The target was a molybdopterin-guanine dinucleotide biosynthesis protein from Eubacteriales. Its binding site combined a helix bearing acidic and uncharged side chains, a strand near the N-terminus, and the adjoining loops. All structures and binding outcomes described here were computed, and none was measured in an experiment.

Target sequence: MEDKLIYLPQMLLIGSSGRNSGKTTLAASLIRHWKDKFPITALKITTIEEKDGKCPRGGRGCGVCTNIKENFELIEEKTSDSNKDTSLLLAAGAERVYWLKVLKTHIKEGIEYFLTEIPENNLIICESNSLRNIVRPGVFIMLKNTQNSNIKKSASEVMDKADFIVEGDFRDNIDKVTEEINHYFPPEHIEN

Starting minibinder, 63 residues: NKRERDWLIRDFLDFAARILRFAREKAKEKGSLSREKRKRIFRLLAQQYEIYSELIEEAEKKQ

Computed backbone of the complex, before any changes:
């Protein structure tokens, strides 16, 4: 079986092996470092998969599964003064921030639509494990937590595709990690 | 590899068709396609055309 992947050399994708792994913290740090070099679009993806009529996060509390009238919804975040992940990315200096709510079976179409809506010549910073099964980004970074315990299934499926793995408690060393990523994957090379 | 080449060609054509459909739907909704949106669409298609062209050439050289 061959994979049909969208090749997005302008994308830096951040995955993580566990929950609360610091993906947004790293994304914000990269945005702060690079926003003065060229414009950045950030993307957060919420994937919806129906299991027994429930949201994967344990029920109807999220509301996304029952409110989608189409296979996906793309929302631009316009507020930078809240504690939402998308607001933090906008406050960090992203030119645009989007939230893609999408059925798992339609991630490819959702991403294609997103690509038609973003400003031209933007670096894309996206947080997702499962998107790696749909796109081939220019850079794929995996955050492995320090507990070395349960690795999320979505992370294990794509771990071997990581271009760079950040291990340990990188939050105490966020500036060092950001500089390492900048050294190996300078943003000037992402567009060409 | 002839199978991979043909697959890539079809995949690009399917991609382009979806992108153009989104553009036509936006133009219908707004009455026109803005200059900024037109540039996004054309640049996206051009970028992917170049990427697919390279992949197709590599597939033709395999075997």
């Amino acid at each position: 079986m061959e994979d049909k992947l969208i090749y997005l050399p302008q994308m830096l994708l951040i995955g993580s092996s566990g929950r609360n792994s610091g993906k947004t913290t790293l994304a914000a740090s990269l945005i702060r470092h690079w926003k003065d070099k060229f414009p950045i679009t950030a993307l957060k993806i919420t994937t919806i998969e129906e299991k027994d009529g429930k949201c994967p996060r344990g029920g109807r509390g999220c509301g996304v599964c029952t409110n989608i009238k189409e296979n996906f919804e793309l929302i631009e975040e316009k507020t930078s003064d809240s504690n939402k992940d998308t607001s933090l990315l906008l406050a960090a200096g992203a030119e645009r921030v989007y939230w893609l709510k999408v059925l798992k079976t339609h991630i490819k179409e959702g991403i294609e639509y997103f690509l038609t809506e973003i400003p031209e010549n933007n670096l894309i910073i996206c947080e997702s494990n499962s998107l790696r099964n749909i796109v081939r980004p220019g850079v794929f970074i995996m955050l492995k937590n320090t507990q070395n315990s349960n690795i999320k299934k979505s992370a294990s499926e794509v771990m071997d595709k990581a271009d760079f793995i950040v291990e340990g408690d990188f939050r105490d060393n966020i500036d060092k990690v950001t500089e390492e990523i900048n050294h190996y994957f300078p943003p000037e090379h992402i567009e060409n | 590899n002839k199978r991979e080449r043909d697959w890539l060609i079809r995949d690009f054509l399917d991609f382009a068709a979806r992108i153009l459909r989104f553009a036509r739907e936006k133009a219908k909704e707004k009455g026109s396609l803005s200059r900024e949106k037109r540039k996004r669409i054309f640049r996206l298609l051009a970028q992917q055309y170049e990427i697919y062209s390279e992949l197709i050439e590599e597939a033709e050289k395999k075997q």

The binder met this site with two helices. On the first, Phe15, Arg18, Ile19 and Phe22 lay against the target helix around Glu112 and Thr116. On the second, Leu44 touched target Leu115, while Gln48 and Ile51 reached the target strand at Tyr7. Each variant was made from the running best and compared with it, beginning with this design.

## Variant 1: position 7

The replacement p.Trp7Asn raised predicted affinity. The tryptophan, early in the binder's first helix, had rested against target loop residues Asp3 and Lys4, whereas asparagine found no lasting partner. Elsewhere, binder Leu55 gained packing against target Tyr7, and binder Asp11 lost its salt bridge to target Lys108. A bulky ring may have been a poor match for this charged loop. Asn7 was carried forward.

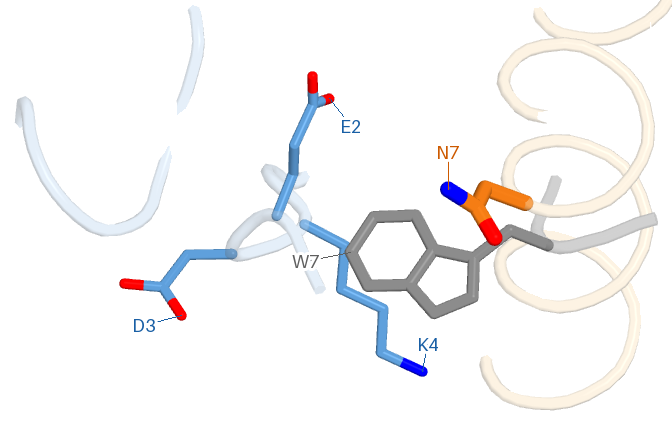
The replacement p.Trp7Asn, with the old side chain in gray, the new one in orange, and target Glu2, Asp3 and Lys4 in blue. In every panel, a dashed line is a polar contact in that particular model; the text goes by what most predictions agree on, which may be fewer bonds.

## Variant 2: position 22

With p.Phe22Ile, the binder was predicted to bind more tightly. Isoleucine kept this first-helix position against target Glu112, Tyr113 and Thr116, giving up the ring's contacts with Phe72 and Glu109. Binder Lys26 gained a hydrogen bond to target Thr116 and a salt bridge to Glu117, although binder Lys37 lost its bond to the Thr116 backbone. The smaller hydrophobic side chain perhaps let the helices fit together more comfortably. Ile22 joined the running best.

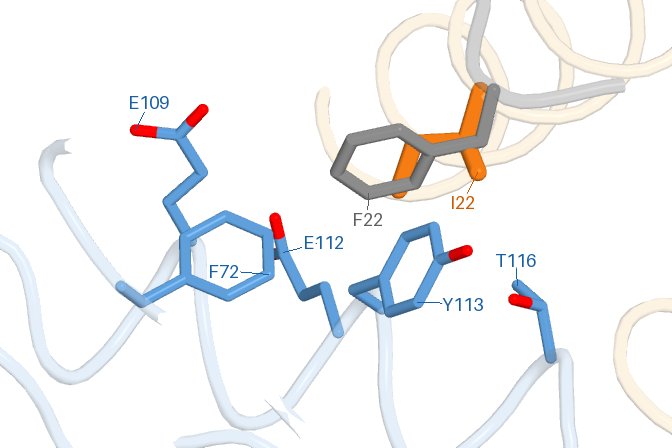
The replacement p.Phe22Ile beside target Phe72, Glu109, Glu112, Tyr113 and Thr116.

## Variant 3: position 3

Predicted affinity was essentially unchanged by p.Arg3Glu. Neither side chain, near the start of the first helix, held a contact with the target, which may explain why even a charge reversal mattered so little. The running best kept Arg3.

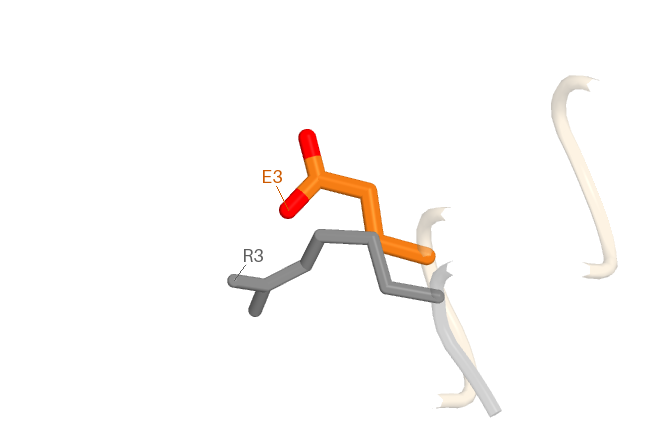
The replacement p.Arg3Glu, with no target residue near enough to draw.

## Variant 4: position 11

The p.Asp11Ser variant ranked about level with the running best. Aspartate in the first helix had only grazed target Asp3 and Lys4. Serine formed a hydrogen bond to the Asp3 backbone, and binder Asn7 and Leu8 also engaged that residue. Polar groups must shed water to pair up, so the new bonds may have offered little net benefit. The replacement was not kept.

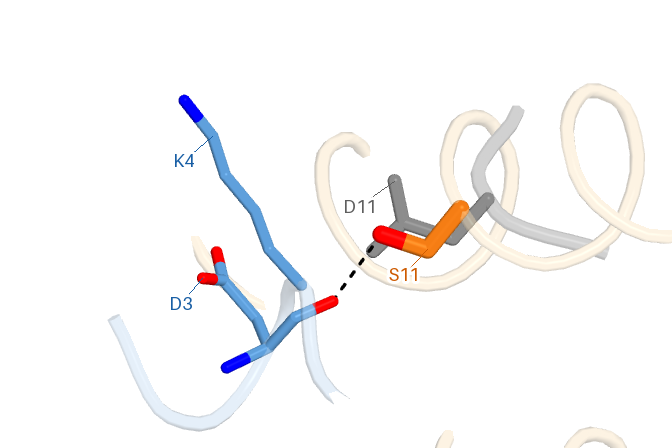
The replacement p.Asp11Ser next to target Asp3 and Lys4.

## Variant 5: position 54

Introducing p.Glu54Lys made no clear difference to predicted binding. This second-helix position had no stable target partner with either charge. Binder Arg40 lost its packing against target Thr116 at no evident cost, and the running best stayed as it was.

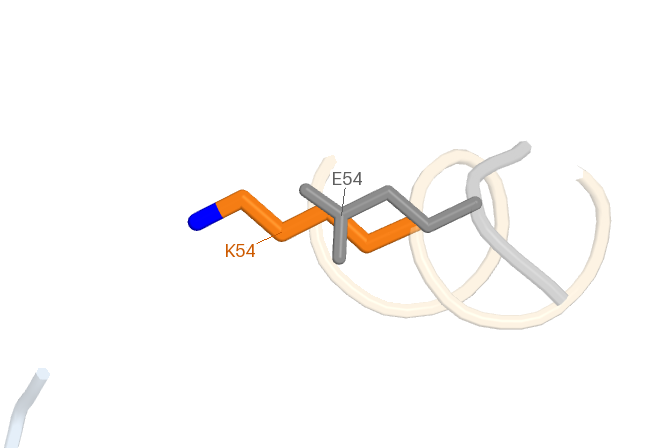
The replacement p.Glu54Lys, with no target residue within drawing range.

## Variant 6: positions 15, 18, 39 and 40

The combination p.Phe15Asp/p.Arg18Lys/p.Lys39Arg/p.Arg40Gly caused a large predicted loss and was dropped. The binder could no longer be placed reliably, leaving only the old contacts as clues. Its Phe15 had packed against target Ile6 and Glu112, and its Arg18 had formed a salt bridge with Glu112. On the second helix, Lys39 had brushed target Glu120, while Arg40 had hydrogen-bonded to the target backbone at Glu117 and Ile118.

Aspartate near an acidic residue invites repulsion, and glycine both removes a side chain and tends to destabilize helices. Either could have contributed, but the effects could not be separated.

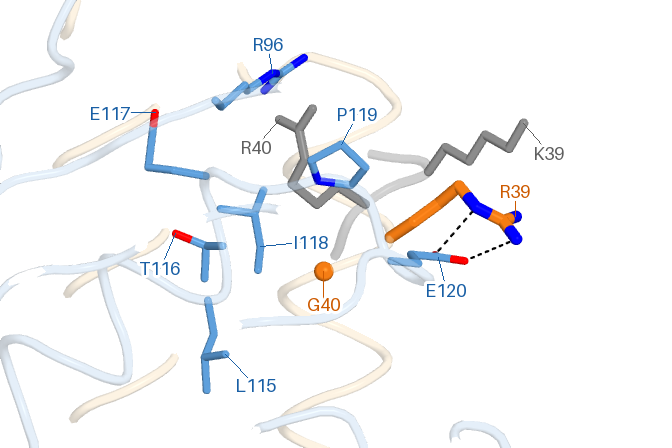
The replacements p.Lys39Arg/p.Arg40Gly near target Arg96 and the stretch from Leu115 to Glu120.

## Variant 7: position 11

The replacement p.Asp11Glu left predicted affinity about where it was. The longer acid reached far enough to rest against target Lys4, which aspartate had scarcely touched. As with serine, extra contact with this loop brought no clear advantage, and Asp11 remained.

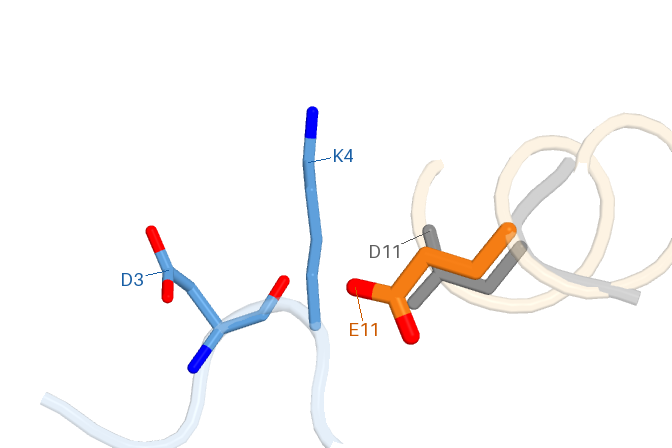
The replacement p.Asp11Glu beside target Asp3 and Lys4.

## Variant 8: positions 19, 22, 44 and 52

With p.Ile19Leu/p.Ile22Arg/p.Leu44His/p.Tyr52Ile, predicted affinity fell sharply, and no dependable binding arrangement emerged. Binder Ile19, Ile22 and Leu44 had together covered target Glu112, Tyr113, Leu115 and Thr116, while binder Tyr52 had lightly touched target Leu5 and Tyr7. Putting arginine and histidine into the binder's hydrophobic face plausibly disrupted its packing, though no single replacement could be blamed. None was retained.

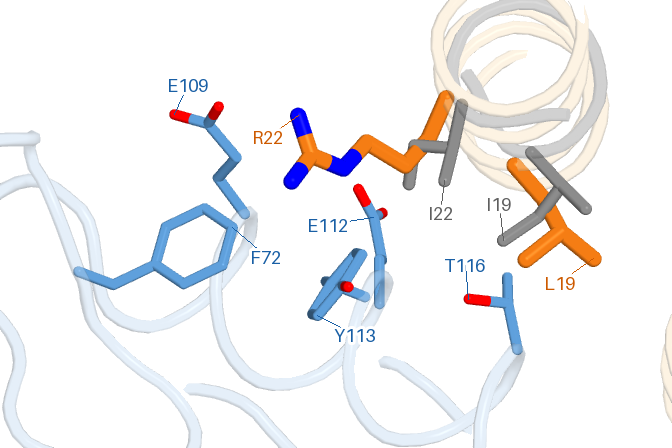
The replacements p.Ile19Leu/p.Ile22Arg with target Phe72, Glu109, Glu112, Tyr113 and Thr116.

## Variant 9: positions 3, 24, 29 and 54

The charge reversals p.Arg3Glu/p.Arg24Glu/p.Glu29Arg/p.Glu54Lys produced a predicted gain and were all carried forward. None of these positions steadily touched the target before or after, and net charge was unchanged. Elsewhere, binder Phe15 gained packing against target Leu115, and binder Tyr52 engaged target Tyr7 and the Leu5 backbone. Binder Arg40, Gln47 and Ile51 lost contacts with target Thr116, Gln10 and Tyr7, respectively.

The contacts did not explain how these remote replacements helped. Those at positions 3 and 54 had each been neutral alone, which pointed to the other pair or to a joint effect.

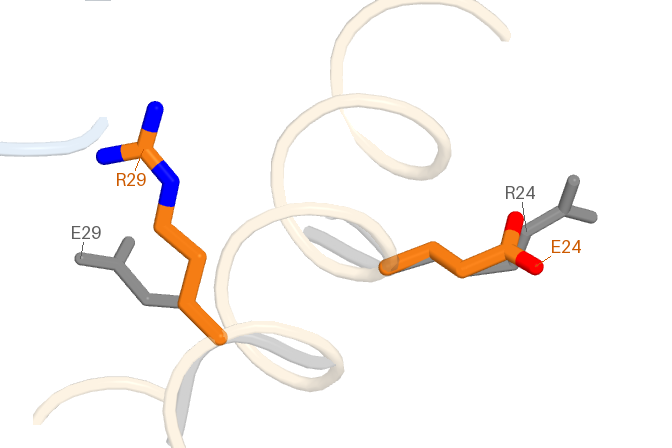
The replacements p.Arg24Glu/p.Glu29Arg, with no target residue close enough to show.

## Variant 10: position 15

The p.Phe15Glu variant was predicted to bind far more weakly. Phenylalanine had lain against target Ile6 and Leu115, linking hydrophobic residues of the strand and helix. Glutamate instead formed a salt bridge with target Lys108 while sitting close to the like charge of Glu112. The binder shifted, and its Ile19 came away from target Glu112 and Thr116. The new ion pair apparently could not offset the lost packing and added repulsion, so Phe15 stayed.

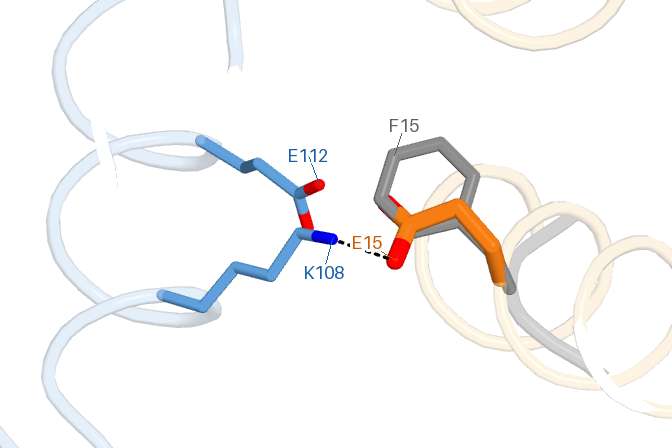
The replacement p.Phe15Glu near target Lys108 and Glu112, with the old binder superimposed on the new pose.

## Variant 11: position 22

On its own, p.Ile22Arg lowered predicted affinity. Arginine reached target Glu109 and formed a salt bridge with Glu112, but abandoned isoleucine's packing against Tyr113 and Thr116. Binder Lys26 lost its contacts with those same residues, and binder Ile41 also left Thr116. Covering the uncharged part of the target helix seemed more valuable than pairing with its acids. The running best kept Ile22.

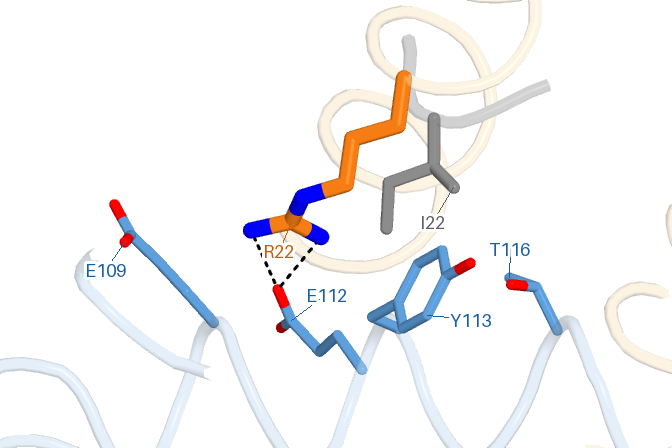
The replacement p.Ile22Arg beside target Glu109, Glu112, Tyr113 and Thr116.

## Variant 12: positions 7, 11 and 51

The variant p.Asn7Ile/p.Asp11Gly/p.Ile51Leu ranked far worse and was set aside. Binder Ile7 gained packing against target Asp3, while Gly11 lost aspartate's faint contact with target Lys4. On the second helix, Leu51 kept target Pro9 and added Tyr7, but binder Tyr52 and Leu44 lost packing against target Tyr7 and Thr116, respectively. These modest changes hardly accounted for so large a predicted loss. Glycine may have loosened the first helix, although it was never tested alone.

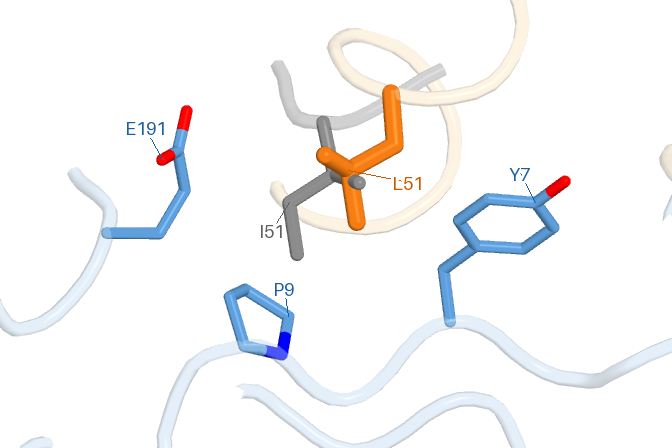
The replacement p.Ile51Leu with target Tyr7, Pro9 and Glu191.

## Variant 13: positions 11, 17, 22 and 32

Predicted binding held roughly steady with p.Asp11Ser/p.Ala17Leu/p.Ile22Arg/p.Ser32Lys. Binder Arg22 again traded packing on target Tyr113 and Thr116 for a salt bridge with Glu112, and binder Lys26 lost its hold on the target helix. Meanwhile, binder Ser11 touched target Asp3 and Tyr7 and hydrogen-bonded to the Leu5 backbone, and binder Asp14 paired with target Lys108. Position 17 in the first helix and position 32 in the loop stayed off the interface.

The added contacts may have balanced the cost that Arg22 had shown alone. The running best did not change.

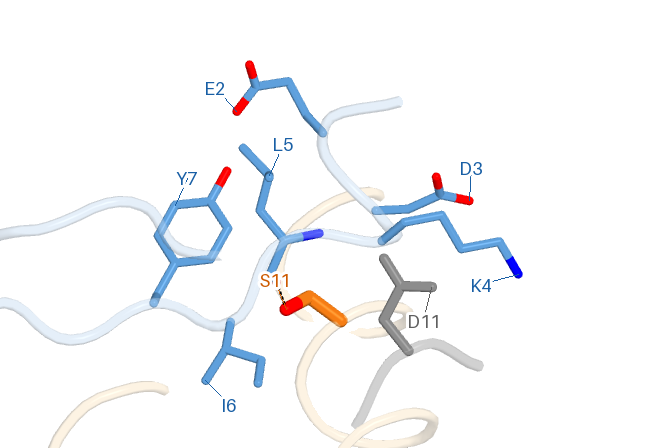
The replacement p.Asp11Ser alongside target residues Glu2 through Tyr7.

## Variant 14: positions 11, 19, 48 and 52

Combining p.Asp11Leu/p.Ile19His/p.Gln48Lys/p.Tyr52Met brought a steep predicted loss and left the binder's placement uncertain. Binder Asp11 had been marginal, but Ile19 had packed against target Glu112 and Thr116. Binder Gln48 and Tyr52 had hydrogen-bonded to the target backbone at Tyr7 and Leu5, respectively. Lysine cannot both donate and accept hydrogen bonds as an amide does, methionine lacks tyrosine's hydroxyl, and histidine is more polar than isoleucine. Both halves of the interface may therefore have suffered at once. The variant was discarded.

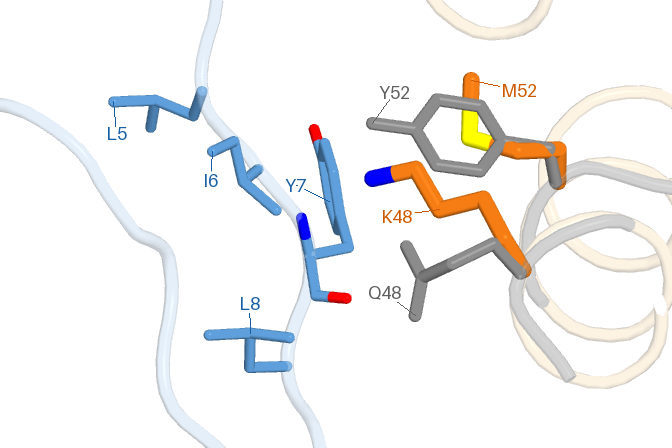
The replacements p.Gln48Lys/p.Tyr52Met near target Leu5, Ile6, Tyr7 and Leu8, with the variant overlaid on the earlier pose.

## Variant 15: positions 15, 18, 22 and 47

With p.Phe15Lys/p.Arg18Gln/p.Ile22Gln/p.Gln47Leu, the design ranked much worse and yielded no trustworthy model of the complex. Polar side chains displaced Phe15 and Ile22, which had supplied hydrophobic packing, and glutamine could not reproduce the salt bridge from Arg18 to target Glu112. Binder Gln47 had only skimmed target Gln10. The result agreed with the single replacements at positions 15 and 22 without isolating a cause, and nothing was carried forward.

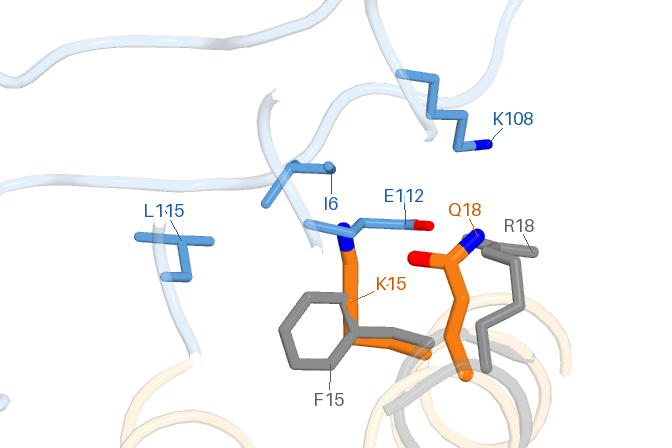
The replacements p.Phe15Lys/p.Arg18Gln near target Ile6, Lys108, Glu112 and Leu115, with the variant overlaid on the earlier pose.

## Variant 16: position 47

Taken alone, p.Gln47Leu had little effect on predicted affinity. Leucine at this second-helix position made only glancing contact with target Gln10 and Glu120, remaining as peripheral as glutamine. This suggested that the previous variant's loss came mainly from its other replacements. Leucine was not adopted.

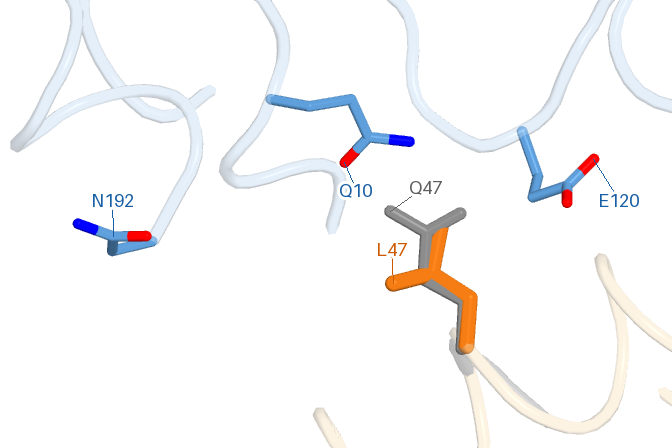
The replacement p.Gln47Leu with target Gln10, Glu120 and Asn192.

## Variant 17: positions 18, 39 and 47

After p.Arg18Asn/p.Lys39Asp/p.Gln47Asn, predicted affinity rose, and this variant became the running best. Binder Arg18 had paired with target Glu112 but also sat near the positive charge of target Lys108. Neutral Asn18 still packed against Glu112 and hydrogen-bonded to it. Binder Asp14 gained a salt bridge to Lys108, though it also approached the like charge of Glu112.

Position 39 remained out of contact, and binder Asn47 only grazed target Glu120 and Asn121. Relief of repulsion near Lys108 was a plausible explanation, but none of these replacements was tested separately.

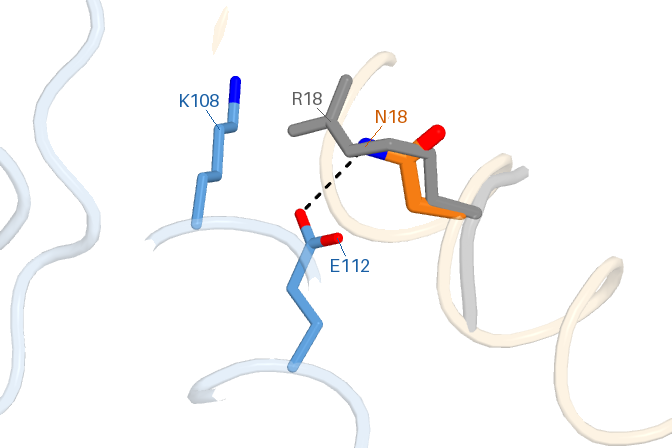
The replacement p.Arg18Asn beside target Lys108 and Glu112.

## The resulting design

Variant 17 was the overall best. It carried p.Arg3Glu/p.Trp7Asn/p.Arg18Asn/p.Phe22Ile/p.Arg24Glu/p.Glu29Arg/p.Lys39Asp/p.Gln47Asn/p.Glu54Lys, ranked far better than the starting design, and had a confidently predicted interface.

Final sequence: NKEERDNLIRDFLDFAANILRIAEEKAKRKGSLSREKRDRIFRLLANQYEIYSKLIEEAEKKQ

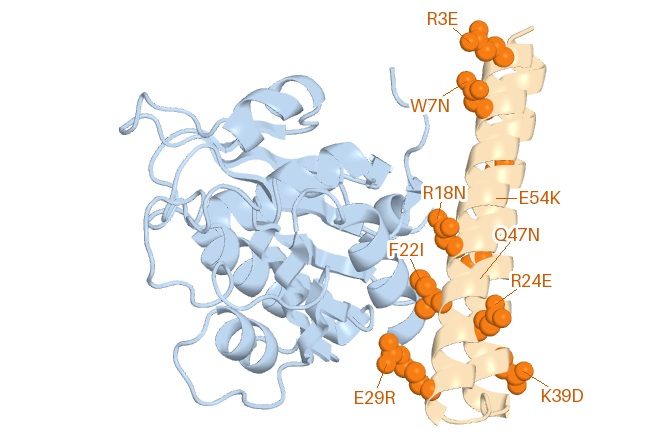
The whole final complex, with the target in pale blue, the binder in pale orange, and side chains that differ from the start as orange spheres.

## What the predictions favored

The predictions favored a hydrophobic binder face, despite the acids on the target helix. Binder Phe15 spanned target Ile6 and Leu115, while Ile19, Ile22, Ile41 and Leu44 gathered around target Thr116. At position 22, compact isoleucine outranked both phenylalanine and arginine. Along the target strand, binder Gln48 and Tyr52 offered an amide and a hydroxyl for backbone hydrogen bonds, with Leu8, Ile51 and Leu55 packing around target Tyr7 and Pro9, although their individual contributions were not isolated.

Polar side chains suited the rim. The best design had neutral Asn18 beside target Glu112, and salt bridges from binder Asp14, Lys26 and Arg43 to target Lys108, Glu117 and Glu120, respectively. Asparagine was preferred to tryptophan at binder position 7, and extra contact from position 11 gave no predicted gain alone. The predictions argued most clearly against trading hydrophobic packing at positions 15 or 22 for a salt bridge. More tentatively, they argued against placing glycine in the helices or disturbing the bonds to the target strand.